Substitutions in an antibody Fv directed at a pentacotripeptide-repeat region

The target is the pentacotripeptide-repeat region of PRORP domain-containing protein from Mesangiospermae.

Target sequence (residues cited without a prefix): MIDGTIEPTIVTYTTLIDGLCSTGKHDEALVLWEEMEKKGCIPNRIAYMALISGLCKCNKADIGLDYFHEMEEKEMKPDVFQKMLAPERRNNKDV

Starting Fv (heavy chain H: and light chain L:, each numbered sequentially): VH: EVQLVQSGGGLVQPGRSLRLSCTASGFTFSYHEMSWVRQAPGKGLEWVGFIKSMIRGYTTEYAASVKGRFTISRDDSKSIAYLQMNSLKTEDTAVYYCTRIGNYTAYWGQGTLVTVSS VL: DVVMTQSPLSLPVTPGEPASISCRSSQSLLTSNGNSLLDWYLQKPGQSPQLLIYLASYRASGVPDRFSGSGSGTDFTLKISRVEAEDVGVYYCMQRAQYDQYTFGPGTKVDIK

A model of the two together, with the target as the first chain:
Amino acid sequence: MIDGTIEPTIVTYTTLIDGLCSTGKHDEALVLWEEMEKKGCIPNRIAYMALISGLCKCNKADIGLDYFHEMEEKEMKPDVFQKMLAPERRNNKDV
Amino acid sequence: EVQLVQSGGGLVQPGRSLRLSCTASGFTFSYHEMSWVRQAPGKGLEWVGFIKSMIRGYTTEYAASVKGRFTISRDDSKSIAYLQMNSLKTEDTAVYYCTRIGNYTAYWGQGTLVTVSS
Amino acid sequence: DVVMTQSPLSLPVTPGEPASISCRSSQSLLTSNGNSLLDWYLQKPGQSPQLLIYLASYRASGVPDRFSGSGSGTDFTLKISRVEAEDVGVYYCMQRAQYDQYTFGPGTKVDIK
């Protein structure tokens, strides 16, 4: 049990952020989110939804919207966007 | 849509002062760090300094070339970042950009020309 | 202070051909989570800079997949698999690993020969 040298994972950060938001400490949760990012720990969709939900529960829906927008921008890449616009072929229907 | 709109440039004599403004919209301004970056004519980009967000206590850092002469501040109620430039030198002649440099995104103003010439 | 260098400083290219730009940092930009705090920007003629690559290898929103970044720690590369005319401009690497400063490289001017 050596905690001083272990780097937190995205799961650890998400748990702490959720806990901070549930006690009304949304500013501390956002500081922790920034620290996670500065360490190069890239949040996934689950982490974003935990933060956004927590911010909304703290009556900070305006800030939550900023993070929702950020999450969606990260998920819209040109190659994914182009593939989404392409007609979908029904590969399992050979008629 | 995130927008950064700049104003306040111009021609000024060495030793004088100017203040640049950067008006932000489309995001919760008080929760984001803001930077200033300059580009001398025909030269590369040079980071000037930043001011941290409200939750980071509005702390500032500056490039050595401007430290002690330039001051970055912000008015979160108006969503404006400022660059106060004192004791201007001819080598401060540049296009000045305000920018929001994030971890996955970056937004830049249109740039404001400052010319320091006798 | 971190010193950033780029090579080459000028890169004439033929449309349709690949291009490669190198960036080197005097100090490691590596985080404990294995990512490097190194971004790539493109400044097209007459425009403000735009983000292309963050964390050494991730494409920013809207950036075509012909752009790719690689490298870690101190040595980084930006590649364009097939250069297009709209890719003309100056490419900068930038470090944000230091808590008290950001640093741009000197820039690589990509031009059509």

All structures and binding effects described here are computed predictions, not experimental measurements.

Design 1 introduces H:G102K and H:N103R into CDR-H3 and is predicted to stabilize the complex. The glycine has no steady partner, whereas the lysine forms a salt bridge with target E70. The arginine gives up the asparagine's hydrogen bond and packing with E37, and H:Y104 also loses its hydrogen bond to E37. Positive charge near these glutamates plausibly outweighs the losses, although neither substitution is tested alone. This design becomes the current lead.

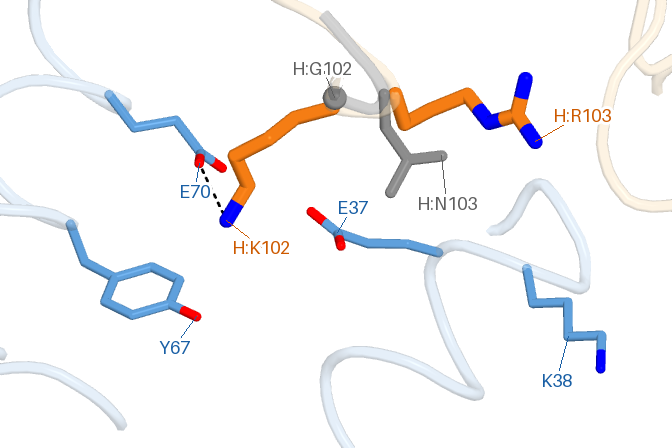
H:N103R and H:G102K, with old side chains in gray, new ones in orange, and target E37, K38, Y67 and E70 in blue. In every panel, a dashed line is a polar contact in that particular model; a bond that most other predictions lack is treated as absent in the text.

Design 2 adds H:H32Y in CDR-H1, and the modelled interaction gets stronger. The histidine hydrogen-bonds to target D66, while the tyrosine packs against both I63 and D66. Nearby, H:K102 gains a salt bridge with E37 and a hydrogen bond to Y67. The larger ring probably covers this helix better and may help seat CDR-H3. The substitution is carried forward.

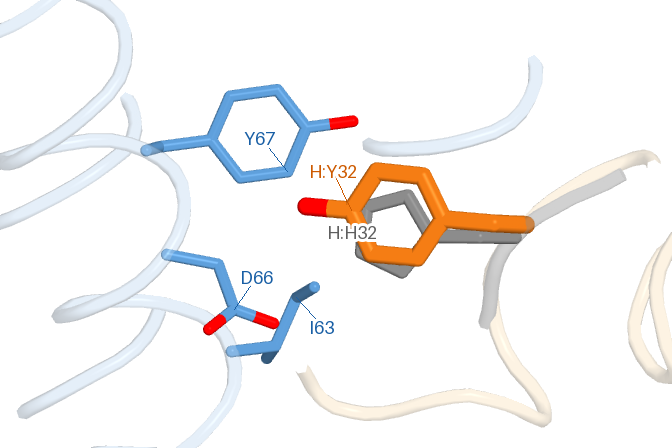
H:H32Y beside target I63, D66 and Y67.

Design 3 combines H:T28R, H:R56N and L:N33W, giving a predicted loss. H:R28 trades a side-chain hydrogen bond to target D66 for a salt bridge with D62, and the CDR-L1 tryptophan spreads over E7, P8, Y13, K39 and C41. In CDR-H2, however, salt bridges with E34 and E35 give way to a hydrogen bond to E34. The lost charge pairing may cost more than the added surface returns. Design 2 remains the current lead.

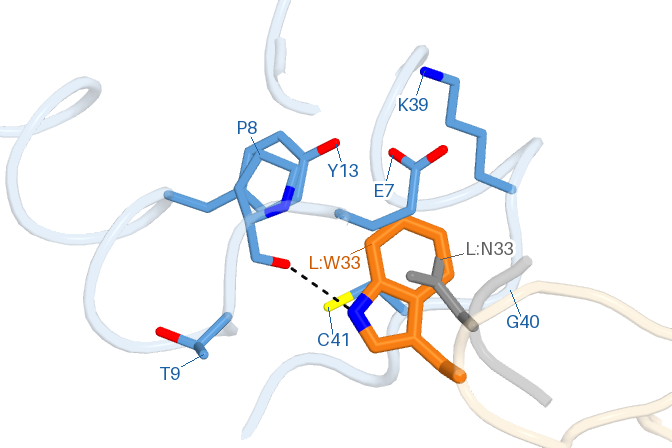
L:N33W with target E7, P8, Y13, K39 and C41.

Design 4 alters CDR-H3 with H:R103G, H:Y104M and H:T105S, for a predicted gain. The methionine keeps the tyrosine's packing against target I42 and P43 but drops its contacts with E37, C41 and K74. The glycine only grazes E37, where the arginine packs, and the serine loses the threonine's faint contacts with E70 and E73. A flexible nonpolar side chain may suit I42 and P43, but the contacts alone do not explain the gain. All three substitutions enter the current lead.

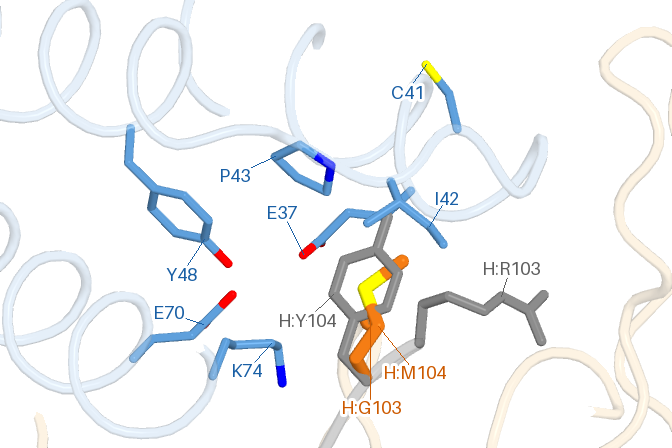
H:Y104M and H:R103G with target E37, I42, P43 and K74.

Design 5 carries L:N33Y and L:R96F, and predicted binding is essentially unchanged. The tyrosine exchanges a hydrogen bond to the target G40 backbone for one to the P8 backbone and lies against E7, P8, K39 and C41. L:96 stays marginal, and H:R56 loses its salt bridge with E35. As in design 3, an aromatic residue at L:33 enlarges the footprint without evident benefit. Neither substitution is kept.

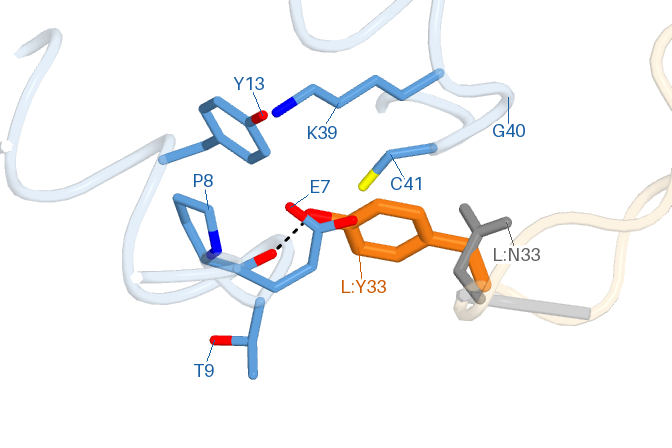
L:N33Y near target E7, P8, K39, G40 and C41.

With H:G103L, L:T31V and L:R96N, design 6 shows neither a predicted gain nor a loss. The leucine rests on target E37, the valine keeps the threonine's packing against K39 without its hydrogen bond, and L:N96 has no steady partner. The pose shifts, bringing H:M104 against Y48 and L:Y54 against I42. New packing may offset the missing bond, and the current lead is retained.

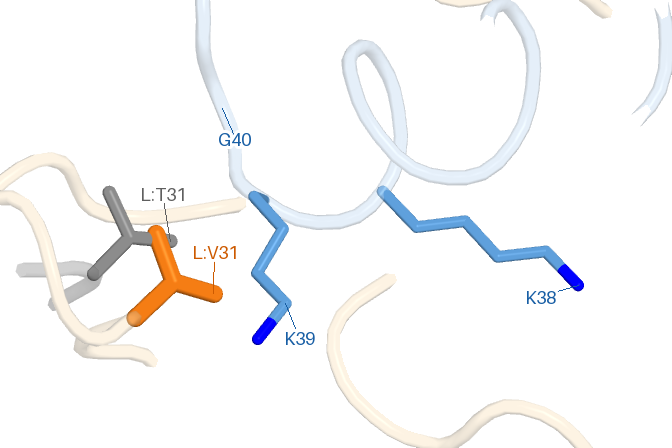
L:T31V beside target K38, K39 and G40.

Design 7 introduces L:N35Q, L:L37F and L:L55F, leaving the modelled interaction about as strong as before. The glutamine lies against target G40 instead of hydrogen-bonding to its backbone. L:F37 packs against K38, which the leucine only brushes, and L:F55 covers G40 and I42 just as its predecessor does. This region appears to accept larger side chains without profiting from them, and the substitutions are not adopted.

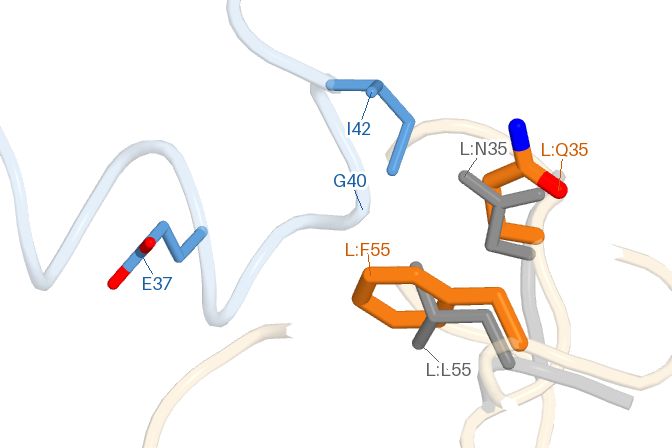
L:L55F and L:N35Q with target E37, G40 and I42.

Design 8 pairs H:Y31E with L:S61N and is predicted to destabilize the complex greatly. In the current lead, H:Y31 sits against target L30 and I63, and L:S61 against E73. The variant cannot be placed reliably, so its contacts are unknown. One likely problem is that glutamate replaces an aromatic cover for nonpolar residues with a negative charge near D27 and D66, though L:S61N may contribute. Both are discarded.

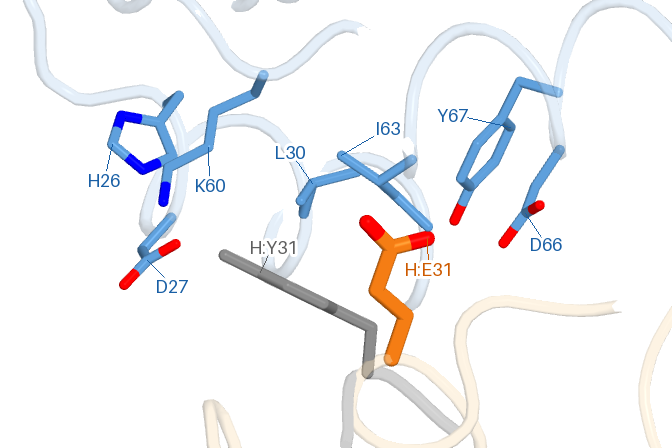
H:Y31E laid onto the current lead's pose, with target D27, L30, I63 and D66.

In design 9, H:Y107N and L:L37D produce a large predicted loss. The hydrogen bond from H:Y107 to target E73 disappears, while the aspartate turns a marginal contact with K38 into a salt bridge. The pose shifts, separating H:I55 from L30 and breaking the bonds from H:R56 to E35 and from H:K102 to Y67. The new ion pair apparently cannot make up for the disturbed heavy-chain contacts, and the current lead stands.

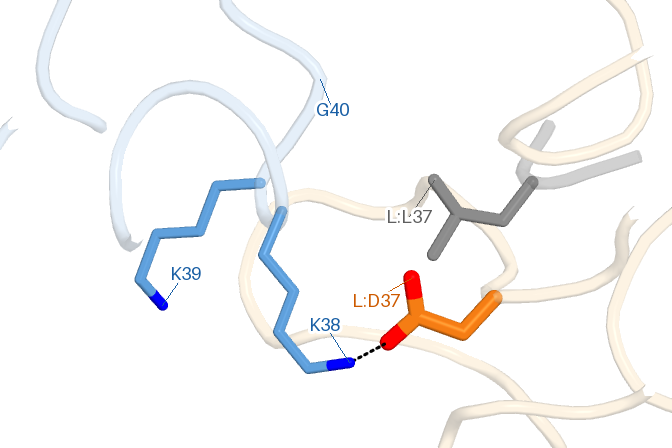
L:L37D next to target K38, K39 and G40.

Design 10 contains H:F27M, L:L37A and L:Y99Q, with no appreciable change in predicted stability. H:27 only skims target D66 as either residue, the alanine has no steady partner, and the glutamine loses the CDR-L3 tyrosine's packing against K38. In a shifted pose, L:L55 leaves I42 while L:N33 and L:N35 settle against K39 and G40. Packing at K38 thus seems replaceable. The substitutions are not carried forward.

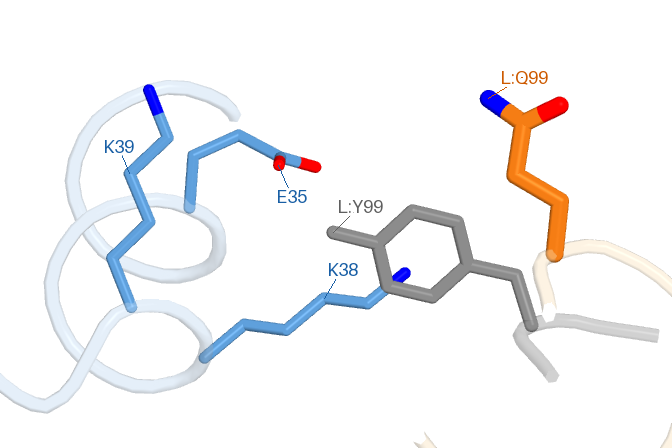
L:Y99Q with target E35, K38 and K39.

Design 11 applies H:Y32D and L:L55G, and the modelled interaction gets much weaker. In the current lead, H:Y32 packs against target I63 and D66 and also hydrogen-bonds to D66, while L:L55 covers G40 and I42. Neither replacement holds a contact, the pose moves, and heavy-chain salt bridges with E35 and E37 are lost. Reduced packing on both chains, perhaps with repulsion between H:D32 and D66, would account for the result. The pair is dropped.

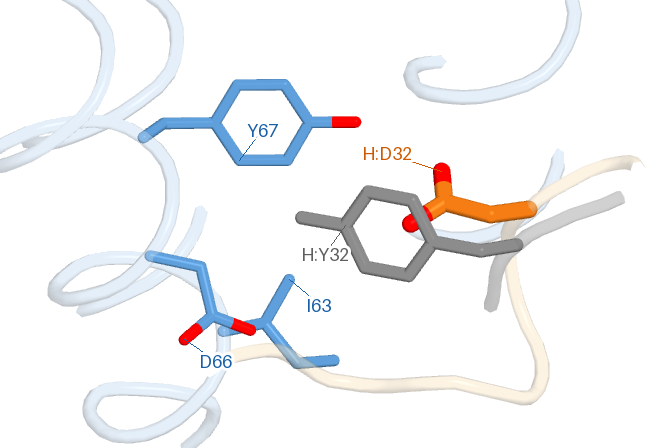
H:Y32D beside target I63, D66 and Y67.

Design 12, with H:R56G and L:Y58I, is predicted to destabilize the complex. Glycine removes the arginine's packing against target V31 and its salt bridges with E34 and E35, whereas the isoleucine preserves the tyrosine's contact with I42. Together with design 3, this suggests that H:R56 is valuable despite lying near the like charge of K38. The current lead is unchanged.

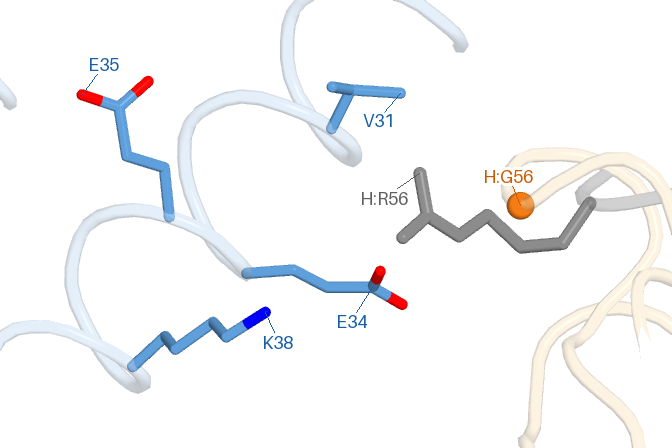
H:R56G with target V31, E34, E35 and K38.

Design 13 brings together H:I55K, L:Y58S and L:Y99G, and the predicted loss is large. The lysine still lies against target D27, L30 and V31, but puts a charge on a partly nonpolar patch. The serine scarcely reaches I42, and the glycine abandons K38. Because design 10 tolerates losing that K38 contact, the other two substitutions are the likelier causes, although glycine could also loosen CDR-L3. None is retained.

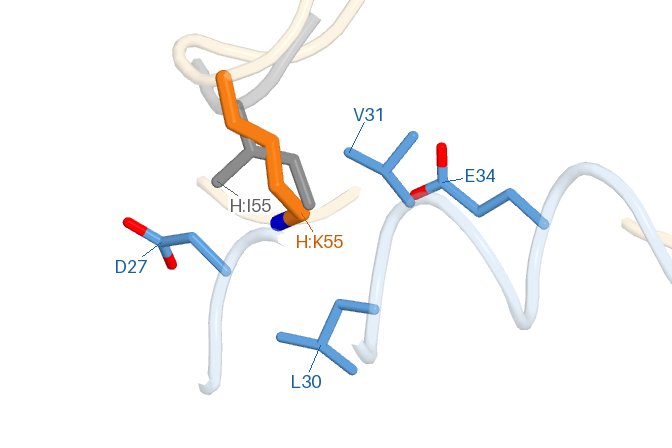
H:I55K near target D27, L30, V31 and E34.

Under H:S105T, H:Y107E and L:S61P, the modelled interaction of design 14 becomes far weaker. The restored threonine just brushes target E73, and the proline packs there as the serine does. H:E107 loses the tyrosine's hydrogen bond to E73 and may be repelled by it. H:E33 gains a salt bridge with K38, but the bonds from H:R56 to E35 and from H:K102 to Y67 break. The parallel with design 9 implicates the removal of H:Y107 without isolating it. The design is set aside.

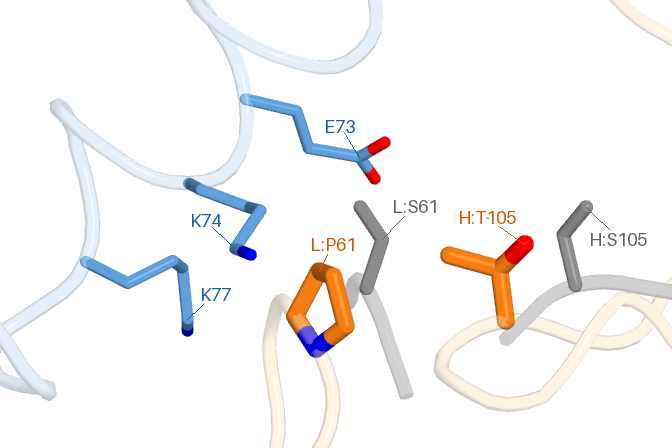
L:S61P and H:S105T with target E73, K74 and K77.

Design 15 carries H:K102Y, L:L37A and L:S61R and is predicted to destabilize the complex severely. No dependable pose emerges, so only the former contacts can be read. Tyrosine cannot reproduce the salt bridge from H:K102 to target E37, and arginine adds considerable bulk where L:S61 meets E73. L:L37A is less suspect because it is tolerated in design 10. The current lead is kept.

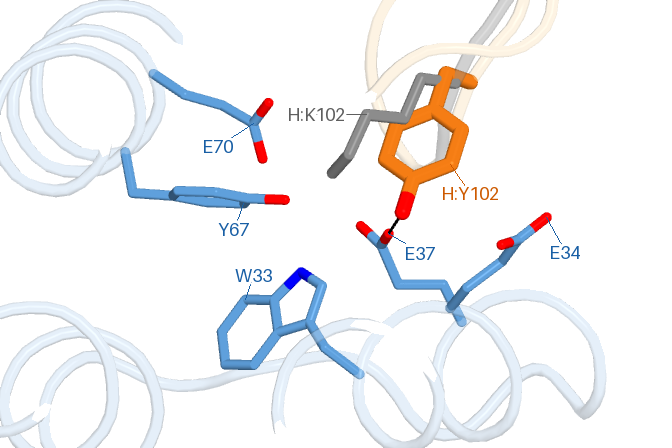
H:K102Y among target W33, E34, E37, Y67 and E70.

Design 16 combines H:F27L, H:Y31R and H:R56Y, resulting in a large predicted loss. Its placement is too uncertain to assign contacts. H:F27 is peripheral in the current lead, but the other substitutions remove both the ring on target L30 and I63 and the charge paired with E34 and E35. Either could explain the loss, in line with designs 3, 8 and 12. The substitutions are rejected.

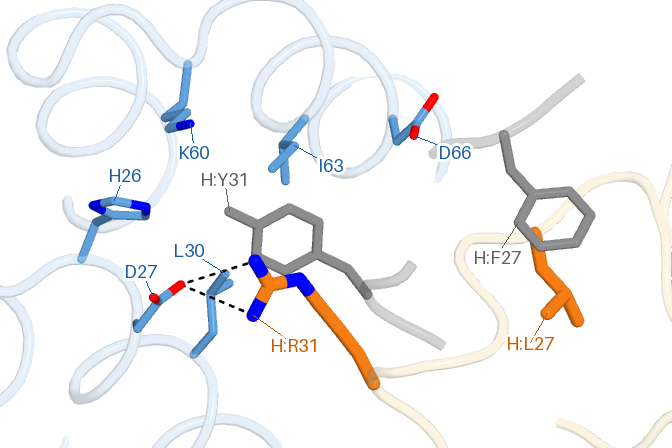
H:Y31R and H:F27L with target D27, L30, I63 and D66.

The best design overall is design 4, which carries H:H32Y, H:G102K, H:N103G, H:Y104M and H:T105S relative to the starting Fv. It is predicted to form a much more stable complex, and its interface is modelled with confidence.

Final sequence: VH: EVQLVQSGGGLVQPGRSLRLSCTASGFTFSYYEMSWVRQAPGKGLEWVGFIKSMIRGYTTEYAASVKGRFTISRDDSKSIAYLQMNSLKTEDTAVYYCTRIKGMSAYWGQGTLVTVSS VL: DVVMTQSPLSLPVTPGEPASISCRSSQSLLTSNGNSLLDWYLQKPGQSPQLLIYLASYRASGVPDRFSGSGSGTDFTLKISRVEAEDVGVYYCMQRAQYDQYTFGPGTKVDIK

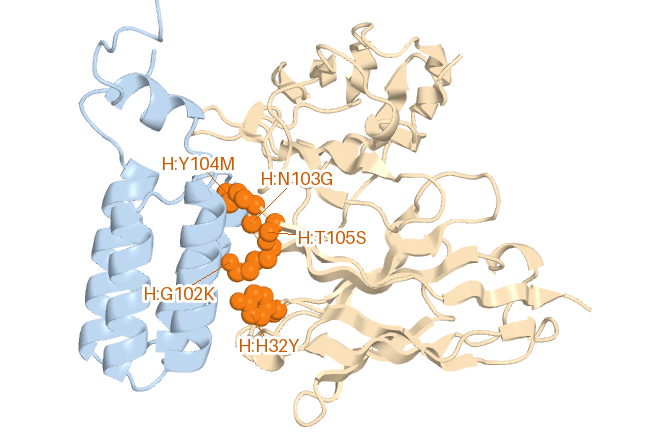
The whole final complex, with the target in pale blue, the binder in pale orange and side chains that differ from the start as orange spheres.

Against this target, the predictions favor long, positively charged side chains opposite the helical glutamates, with H:R56 facing E34 and E35 and H:K102 facing E37 and the adjacent Y67. They favor aromatic or aliphatic cover for the nonpolar patches: H:Y31, H:Y32 and H:I55 over L30, V31 and I63, and H:M104, L:L55 and L:Y58 around I42. Hydroxyl groups supply hydrogen bonds, from H:T28 and H:Y32 to D66 and from H:Y107 to E73, while small polar CDR-L1 residues suffice for the backbone of K39 and G40. Apart from H:H32Y, the substitutions occur in groups, so these individual roles are inferred.

The predictions argue against acidic residues at H:31, H:32 and H:107, against charged residues in place of the nonpolar cover at H:31 or H:55, and against removing the positive charge at H:56 or H:102. Very small side chains at L:55 and L:58 also accompany large predicted losses. Extra light-chain bulk around K38 to G40 brings no predicted gain, and new peripheral contacts do not appear to repay the loss of the heavy-chain salt bridges and packing.